# Substitutions in a nanobody against a Streptomyces carrier domain-containing protein

The target is a carrier domain-containing protein from Streptomyces.

Target sequence: MDRAQMVESIGKAVAAMVPYSDTPVDEGKRLFEDLGLDSTSIVELMIDLEDNAGVVVDTDAIEPDVFETVGSLVDFLMRGLPAER

Starting nanobody, numbered sequentially: QVQLVESGGALVQPGGSLRLSCAASGFGDDILVTRWYRQAPGKEREWVAGILVYSGSTSYEDSVEGRFTISRDDARNTVYLQMNSLKPEDTAVYYCAAFALTPRPKAYDYWGQGTQVTVSS

Co-folded model of the target and the binder:
């Protein structure tokens, strides 16, 4: 899965969680302030991506800045994908 | 108020066991990961173990793997660190930290005040 596909997957999940919003989902959007997600929505998103995108989340690597924007979340998740080799 | 309270620290002999508790209040179901750290006198704080709340996945620093077990009681919003086969080098103040997602403030690391573990013959 490449970066554009990850952004698209996040966008589909967000649309399902906040169906009344017309806000476009792109890397610059803030998860809480712009997209209106809450902590439950973020947890559901993480579960979906682990199940469907093969992301492995490192407990030591989670930091506050991971959840600021779509872009920062994608940066974190791309590091959790299986090695290319 | 969001609060983490560690307990269970004690003086034990080498080879002994302790169970530390980290009780969280004011978070509800927003905690994403809970971690244990420790700091011995004159040393930097070091990561010991972590648990992802939503999946139960655990990880450990190499020197404690096989001896320590992190676990969580979802109903009590409490995380435990079971410490077996304790050694003098495990002597430290143990801190829990919770990484929480909340609707108003952004994601935060929250820290307890620590509990003293002393392993000495």
């Amino acid at each position: 899965m490449d970066r554009a596909q990850m952004v698209e997957s996040i966008g589909k999940a967000v649309a399902a969680m906040v169906p009344y919003s017309d806000t476009p989902v792109d890397e610059g959007k803030r998860l809480f302030e712009d997209l209106g997600l809450d902590s439950t929505s973020i947890v559901e998103l993480m579960i979906d991506l682990e199940d469907n995108a093969g992301v492995v989340v490192d407990t030591d690597a989670i930091e506050p800045d991971v959840f600021e924007t779509v872009g920062s979340l994608v940066d974190f998740l791309m590091r959790g994908l299986p090695a290319e080799r | 108020q969001v609060q983490l309270v560690e307990s269970g620290g004690a003086l034990v002999q080498p080879g002994g066991s302790l169970r530390l508790s980290c009780a969280a209040s004011g978070f509800g179901d927003d905690i994403l990961v809970t971690r244990w750290y420790r700091q011995a006198p004159g040393k930097e704080r070091e990561w010991v173990a972590g648990i992802l709340v939503y999946s139960g996945s655990t990880s450990y620093e190499d020197s404690v793997e096989g001896r320590f077990t992190i676990s969580r009681d979802d109903a009590r919003n409490t995380v435990y660190l079971q410490m077996n086969s304790l050694k003098p080098e495990d002597t430290a103040v143990y801190y829990c930290a919770a990484f929480a997602l909340t609707p108003r403030p952004k994601a935060y690391d929250y820290w307890g005040q620590g509990t003293q573990v002393t392993v000495s013959s």

All structures and effects on binding reported here come from computation rather than experiment.

## Asp30 to His, Leu52 to Tyr and Ser59 to Thr

Carrying these three substitutions, the complex is predicted to be less stable than with the parent, the starting nanobody. In the parent, binder Asp30 and Ser59 hydrogen-bond to target Ser39 and Thr59, respectively, while binder Leu52 rests against target Val57 and Thr59. The variant cannot be placed reliably, leaving the cause open.

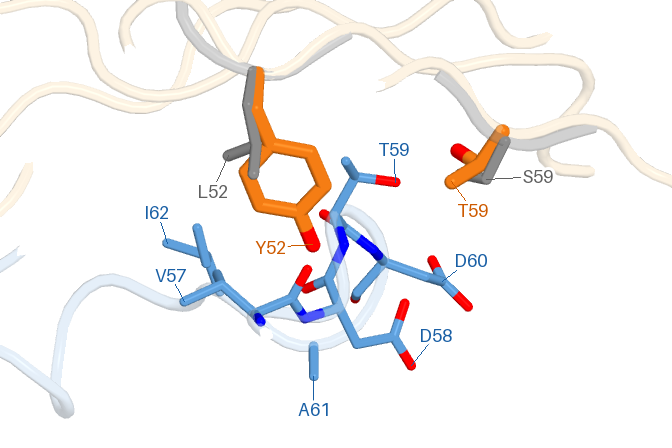
Leu52 to Tyr and Ser59 to Thr on the parent's pose, with old side chains gray, new ones orange and target Val57 through Ile62 blue. Here and below, any dashes link polar atoms that lie close in one sampled model; the text follows the consensus of the predictions, so the two can differ.

## Tyr54 to Glu and Lys106 to Arg

When this pair enters the binder, predicted affinity falls. Binder Tyr54, in CDR2, covers target Val43, Met46 and Ile47 and hydrogen-bonds to target Glu50, whereas binder Lys106 has no steady partner. The new pose is uncertain, but glutamate plausibly gives up nonpolar packing and repels Glu50.

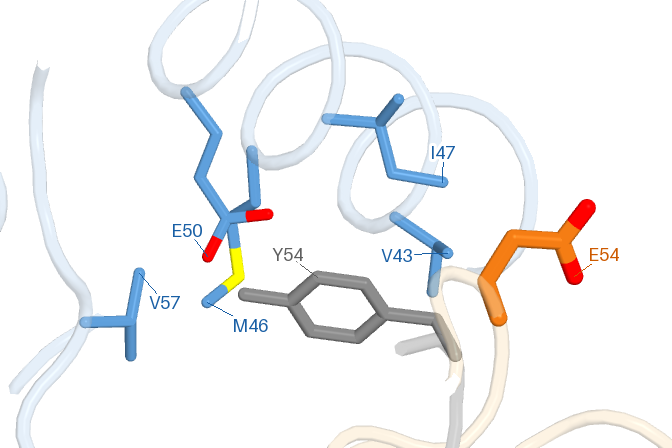
Tyr54 to Glu beside target Val43, Met46, Ile47 and Glu50.

## Gly50 to Leu and Thr102 to Trp

Together, these substitutions are unfavorable for modelled binding. Binder Gly50 only grazes target Thr59, and binder Thr102 brushes target Phe32 and Ser39. Larger side chains may lack room, though there is no dependable structure to show it.

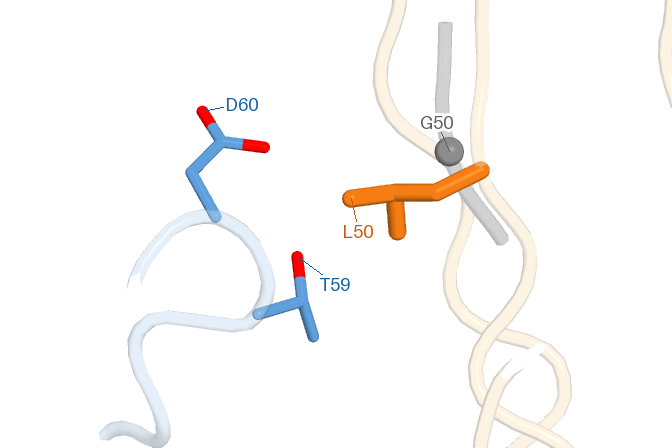
Gly50 to Leu near target Thr59 and Asp60.

## Leu52 to Arg and Leu101 to Ile

This pair amounts to a predicted setback. Binder Leu101, in CDR3, contacts target Ser39, Ile42 and Phe67 in the parent. At binder position 52, arginine may bring a poorly accommodated charge against target Val57, but the variant's geometry is unresolved and the two effects cannot be separated.

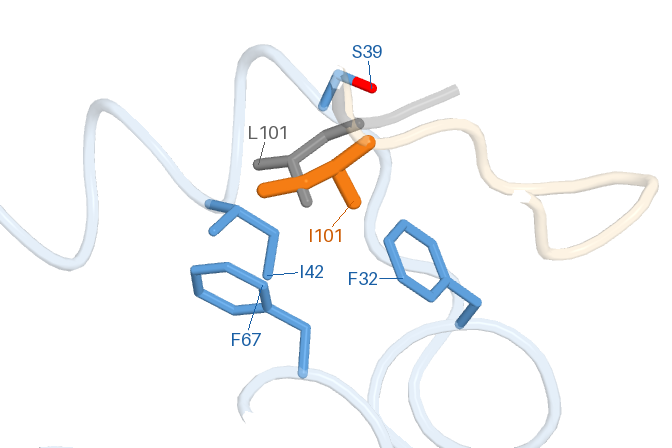
Leu101 to Ile with target Phe32, Ser39, Ile42 and Phe67.

## Arg35 to Val and Phe99 to Tyr

With both substitutions, the modelled complex appears less stable than the parent's. Binder Arg35 hydrogen-bonds to the backbone of target Thr59 and Ile62, and binder Phe99 lies against target Ile62, Glu63, Pro64 and Phe67. No reliable pose emerges, but valine's side chain cannot supply those bonds, and tyrosine's hydroxyl may suit the largely nonpolar patch poorly.

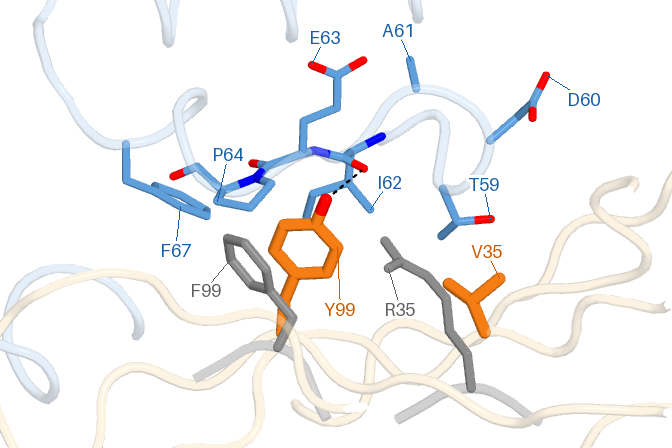
Phe99 to Tyr and Arg35 to Val along target Thr59 through Pro64 and Phe67.

## Ile51 to Val, Phe99 to Leu and Leu101 to Ile

With these three in the binder, predicted affinity rises sharply, and the variant becomes the parent. Binder Leu99 keeps phenylalanine's partners, while binder Ile101 retains target Ser39 and Ile42 and trades target Phe67 for Phe32. Binder position 51 still only skims target Thr59, and binder Leu32 loses target Ile62. The new CDR3 side chains may fit this surface better, although no single substitution can take the credit.

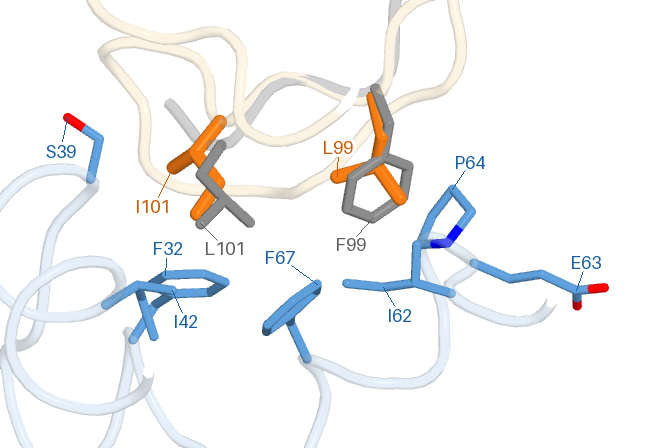
Phe99 to Leu and Leu101 to Ile against target Phe32, Ile42, Ile62 and Phe67.

## Val33 to Ala, Tyr54 to Phe and Pro105 to Gly

This combination is strongly unfavorable for predicted binding. In the parent, binder Val33 touches target Thr59 and Ile62, and binder Pro105 meets target Phe32 and Asp38. The variant's placement is unclear, but both side chains shrink, and phenylalanine lacks the hydroxyl that bonds to target Glu50, so several losses may add up.

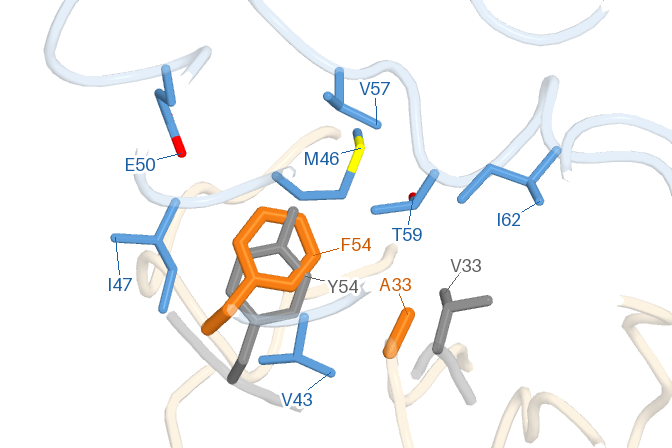
Tyr54 to Phe and Val33 to Ala with target Ile47, Glu50, Thr59 and Ile62.

## Tyr54 to Met

Tyr54 to Met is a computed setback. Methionine keeps contact with target Ile47 but loses Val43, Met46 and Glu50, including the hydrogen bond. This target helix seems to prefer a broad ring with a polar tip to a flexible nonpolar chain.

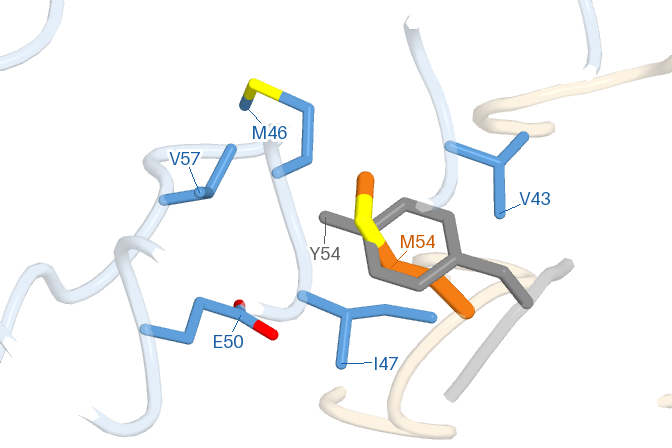
Tyr54 to Met beside target Val43, Met46, Ile47 and Glu50.

## Pro105 to Gly

Carrying Pro105 to Gly alone, the complex is predicted to be less stable than the parent's. Glycine loses target Asp38 and scarcely reaches target Phe32. Proline probably provides both a packing surface and a restraint on CDR3.

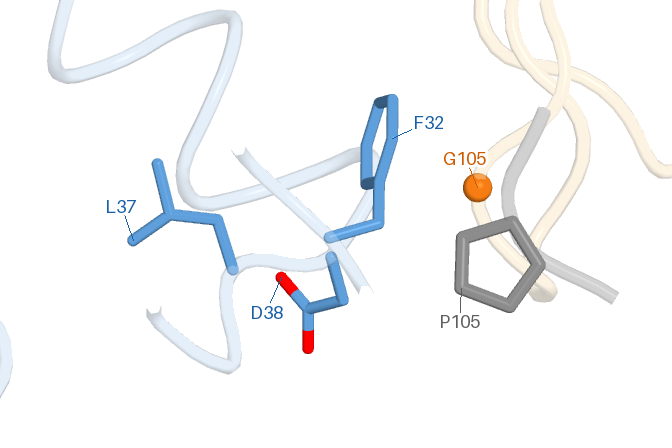
Pro105 to Gly near target Phe32, Leu37 and Asp38.

## Leu99 to Lys and Asp109 to Phe

When both are introduced, expected affinity falls steeply. In the parent, binder Leu99 and Asp109 share target Pro64. The variant has no trustworthy pose, but burying lysine's charge near target Ile62 and Phe67 could be costly, as could the added bulk of phenylalanine.

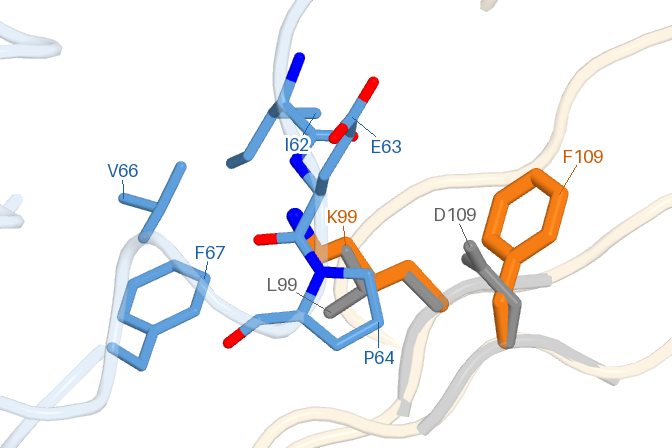
Leu99 to Lys and Asp109 to Phe on the parent's pose, with target Ile62, Pro64 and Phe67.

## Arg35 to Glu, Pro105 to Leu and Ala107 to Ile

This set is highly unfavorable for computed binding. Binder Leu105 adds contacts with target Leu31 and Ile42, and binder Ile107 keeps alanine's partners, target Pro64 and Phe67. However, binder Glu35 loses arginine's backbone hydrogen bonds and sits near acidic target Asp60, which also loses binder Trp47. The charge reversal may outweigh the added packing, though it is not tested alone.

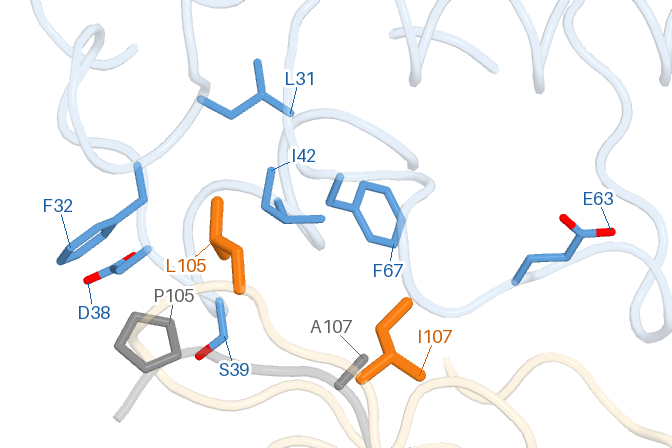
Pro105 to Leu and Ala107 to Ile, with the parent laid onto the new pose, near target Leu31, Phe32, Ile42 and Phe67.

## Pro105 to Ile

The predicted result of Pro105 to Ile is a large setback. No credible pose shows what becomes of the contacts with target Phe32 and Asp38. Since glycine also fares poorly, proline's ring shape and backbone constraint probably matter more than hydrophobic bulk.

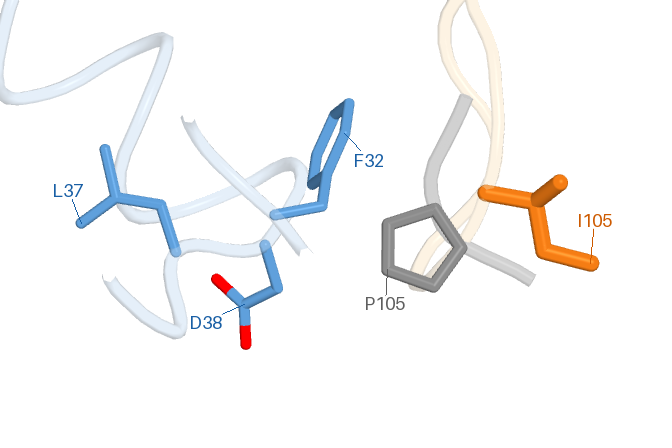
Pro105 to Ile near target Phe32, Leu37 and Asp38.

## Ser59 to Gln

Carrying Ser59 to Gln, the modelled complex appears more stable, and this variant becomes the parent. Glutamine keeps serine's hydrogen bond to target Thr59, packs against that residue and bonds to the backbone of target Val57 and Thr59, probably owing to its longer reach. Binder framework residues Tyr37 and Trp47 gain hydrogen bonds to target Asp60 and Thr59, respectively, while binder Arg35 loses its bond to target Ile62.

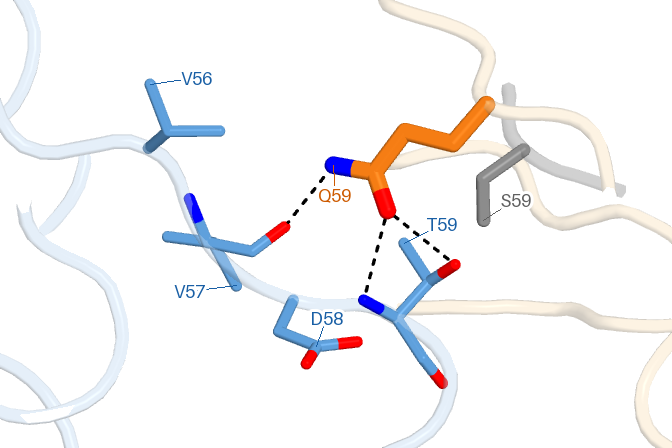
Ser59 to Gln alongside target Val56 through Thr59.

## Gly50 to Tyr and Lys106 to Val

With this pair in the binder, predicted affinity drops markedly. Binder Gly50 and Lys106 make only glancing contact with target Thr59 and Phe32, respectively, and the new pose is uncertain, so contacts do not explain the loss. As with leucine earlier, crowding at binder position 50 is possible.

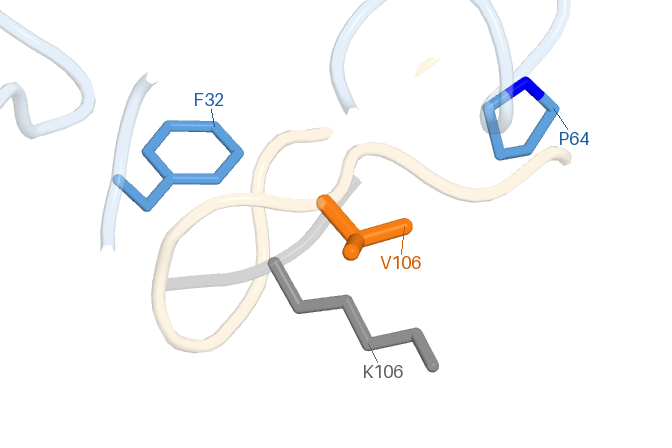
Lys106 to Val on the parent's pose, with target Phe32 and Pro64.

## Leu52 to Trp and Pro105 to Ala

These substitutions are together very unfavorable for predicted binding. Binder Trp52 keeps target Val57, gains target Met46 and a hydrogen bond to Glu50, and leaves target Thr59. Binder Ala105 retains target Phe32 but not Asp38. Elsewhere, binder Lys106 gains a salt bridge to target Glu33, while binder Tyr37 loses its bonds to target Asp60. The gains apparently cannot offset losing proline and the target loop contacts.

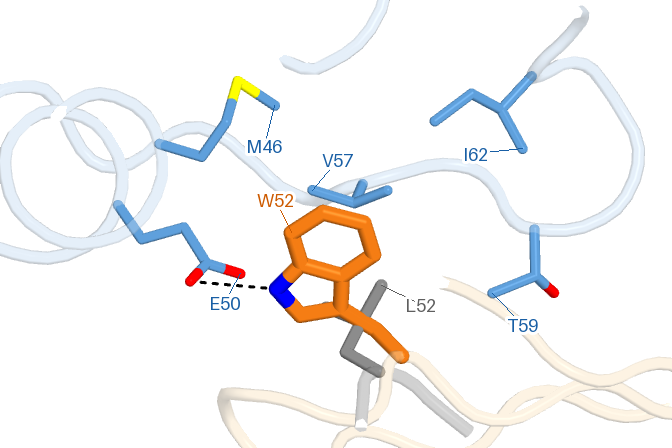
Leu52 to Trp among target Met46, Glu50, Val57 and Thr59.

## Asp30 to Val and Val51 to Ile

This pair is a predicted improvement and is carried forward. Binder Val30, in CDR1, stays against target Ser39 without aspartate's hydrogen bond, and the restored binder Ile51 remains peripheral. Binder Leu32 and Ile101 gain packing against target Ile42, while binder Tyr54 loses target Val43. Closer nonpolar packing may compensate for the lost bond, but neither substitution is isolated.

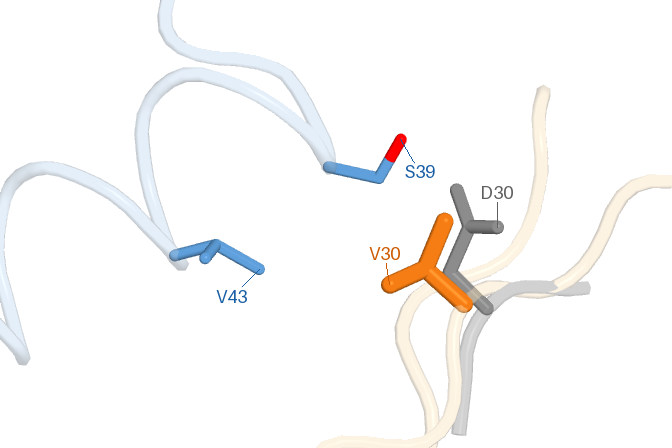
Asp30 to Val beside target Ser39 and Val43.

## The final design and the target's preferences

This last variant ranks best overall, with predicted binding far better than the start's. It carries Asp30 to Val, Ser59 to Gln, Phe99 to Leu and Leu101 to Ile.

Final sequence: QVQLVESGGALVQPGGSLRLSCAASGFGDVILVTRWYRQAPGKEREWVAGILVYSGSTQYEDSVEGRFTISRDDARNTVYLQMNSLKPEDTAVYYCAALAITPRPKAYDYWGQGTQVTVSS

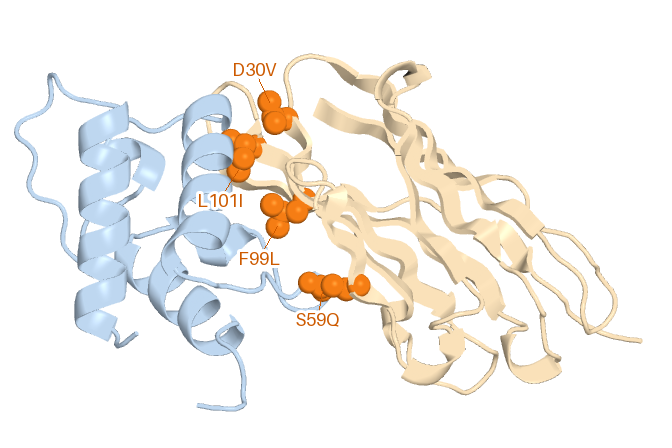
The final complex, with the target pale blue, the binder pale orange and side chains that differ from the start as orange spheres.

The predictions favor aliphatic side chains at binder positions 30, 32, 99 and 101, facing the surface formed by target Phe32, Ser39, Ile42, Ile62 and Phe67. Along the target loop from Val57 to Asp60, they favor hydrogen bonding from binder Arg35, Tyr37, Trp47 and Gln59, with packing from binder Val33 and Leu52. Single substitutions give the clearest support to binder Gln59, Tyr54 against the target helix bearing Glu50, and binder Pro105 against target Phe32. The other preferences rest on combined substitutions or contacts alone.

In the binder, the predictions argue against replacing Tyr54 or Pro105 and, less directly, against removing Arg35, enlarging Gly50 or Leu52, or placing a charge at position 99. Added contacts alone do not ensure better predicted binding when existing ones are lost.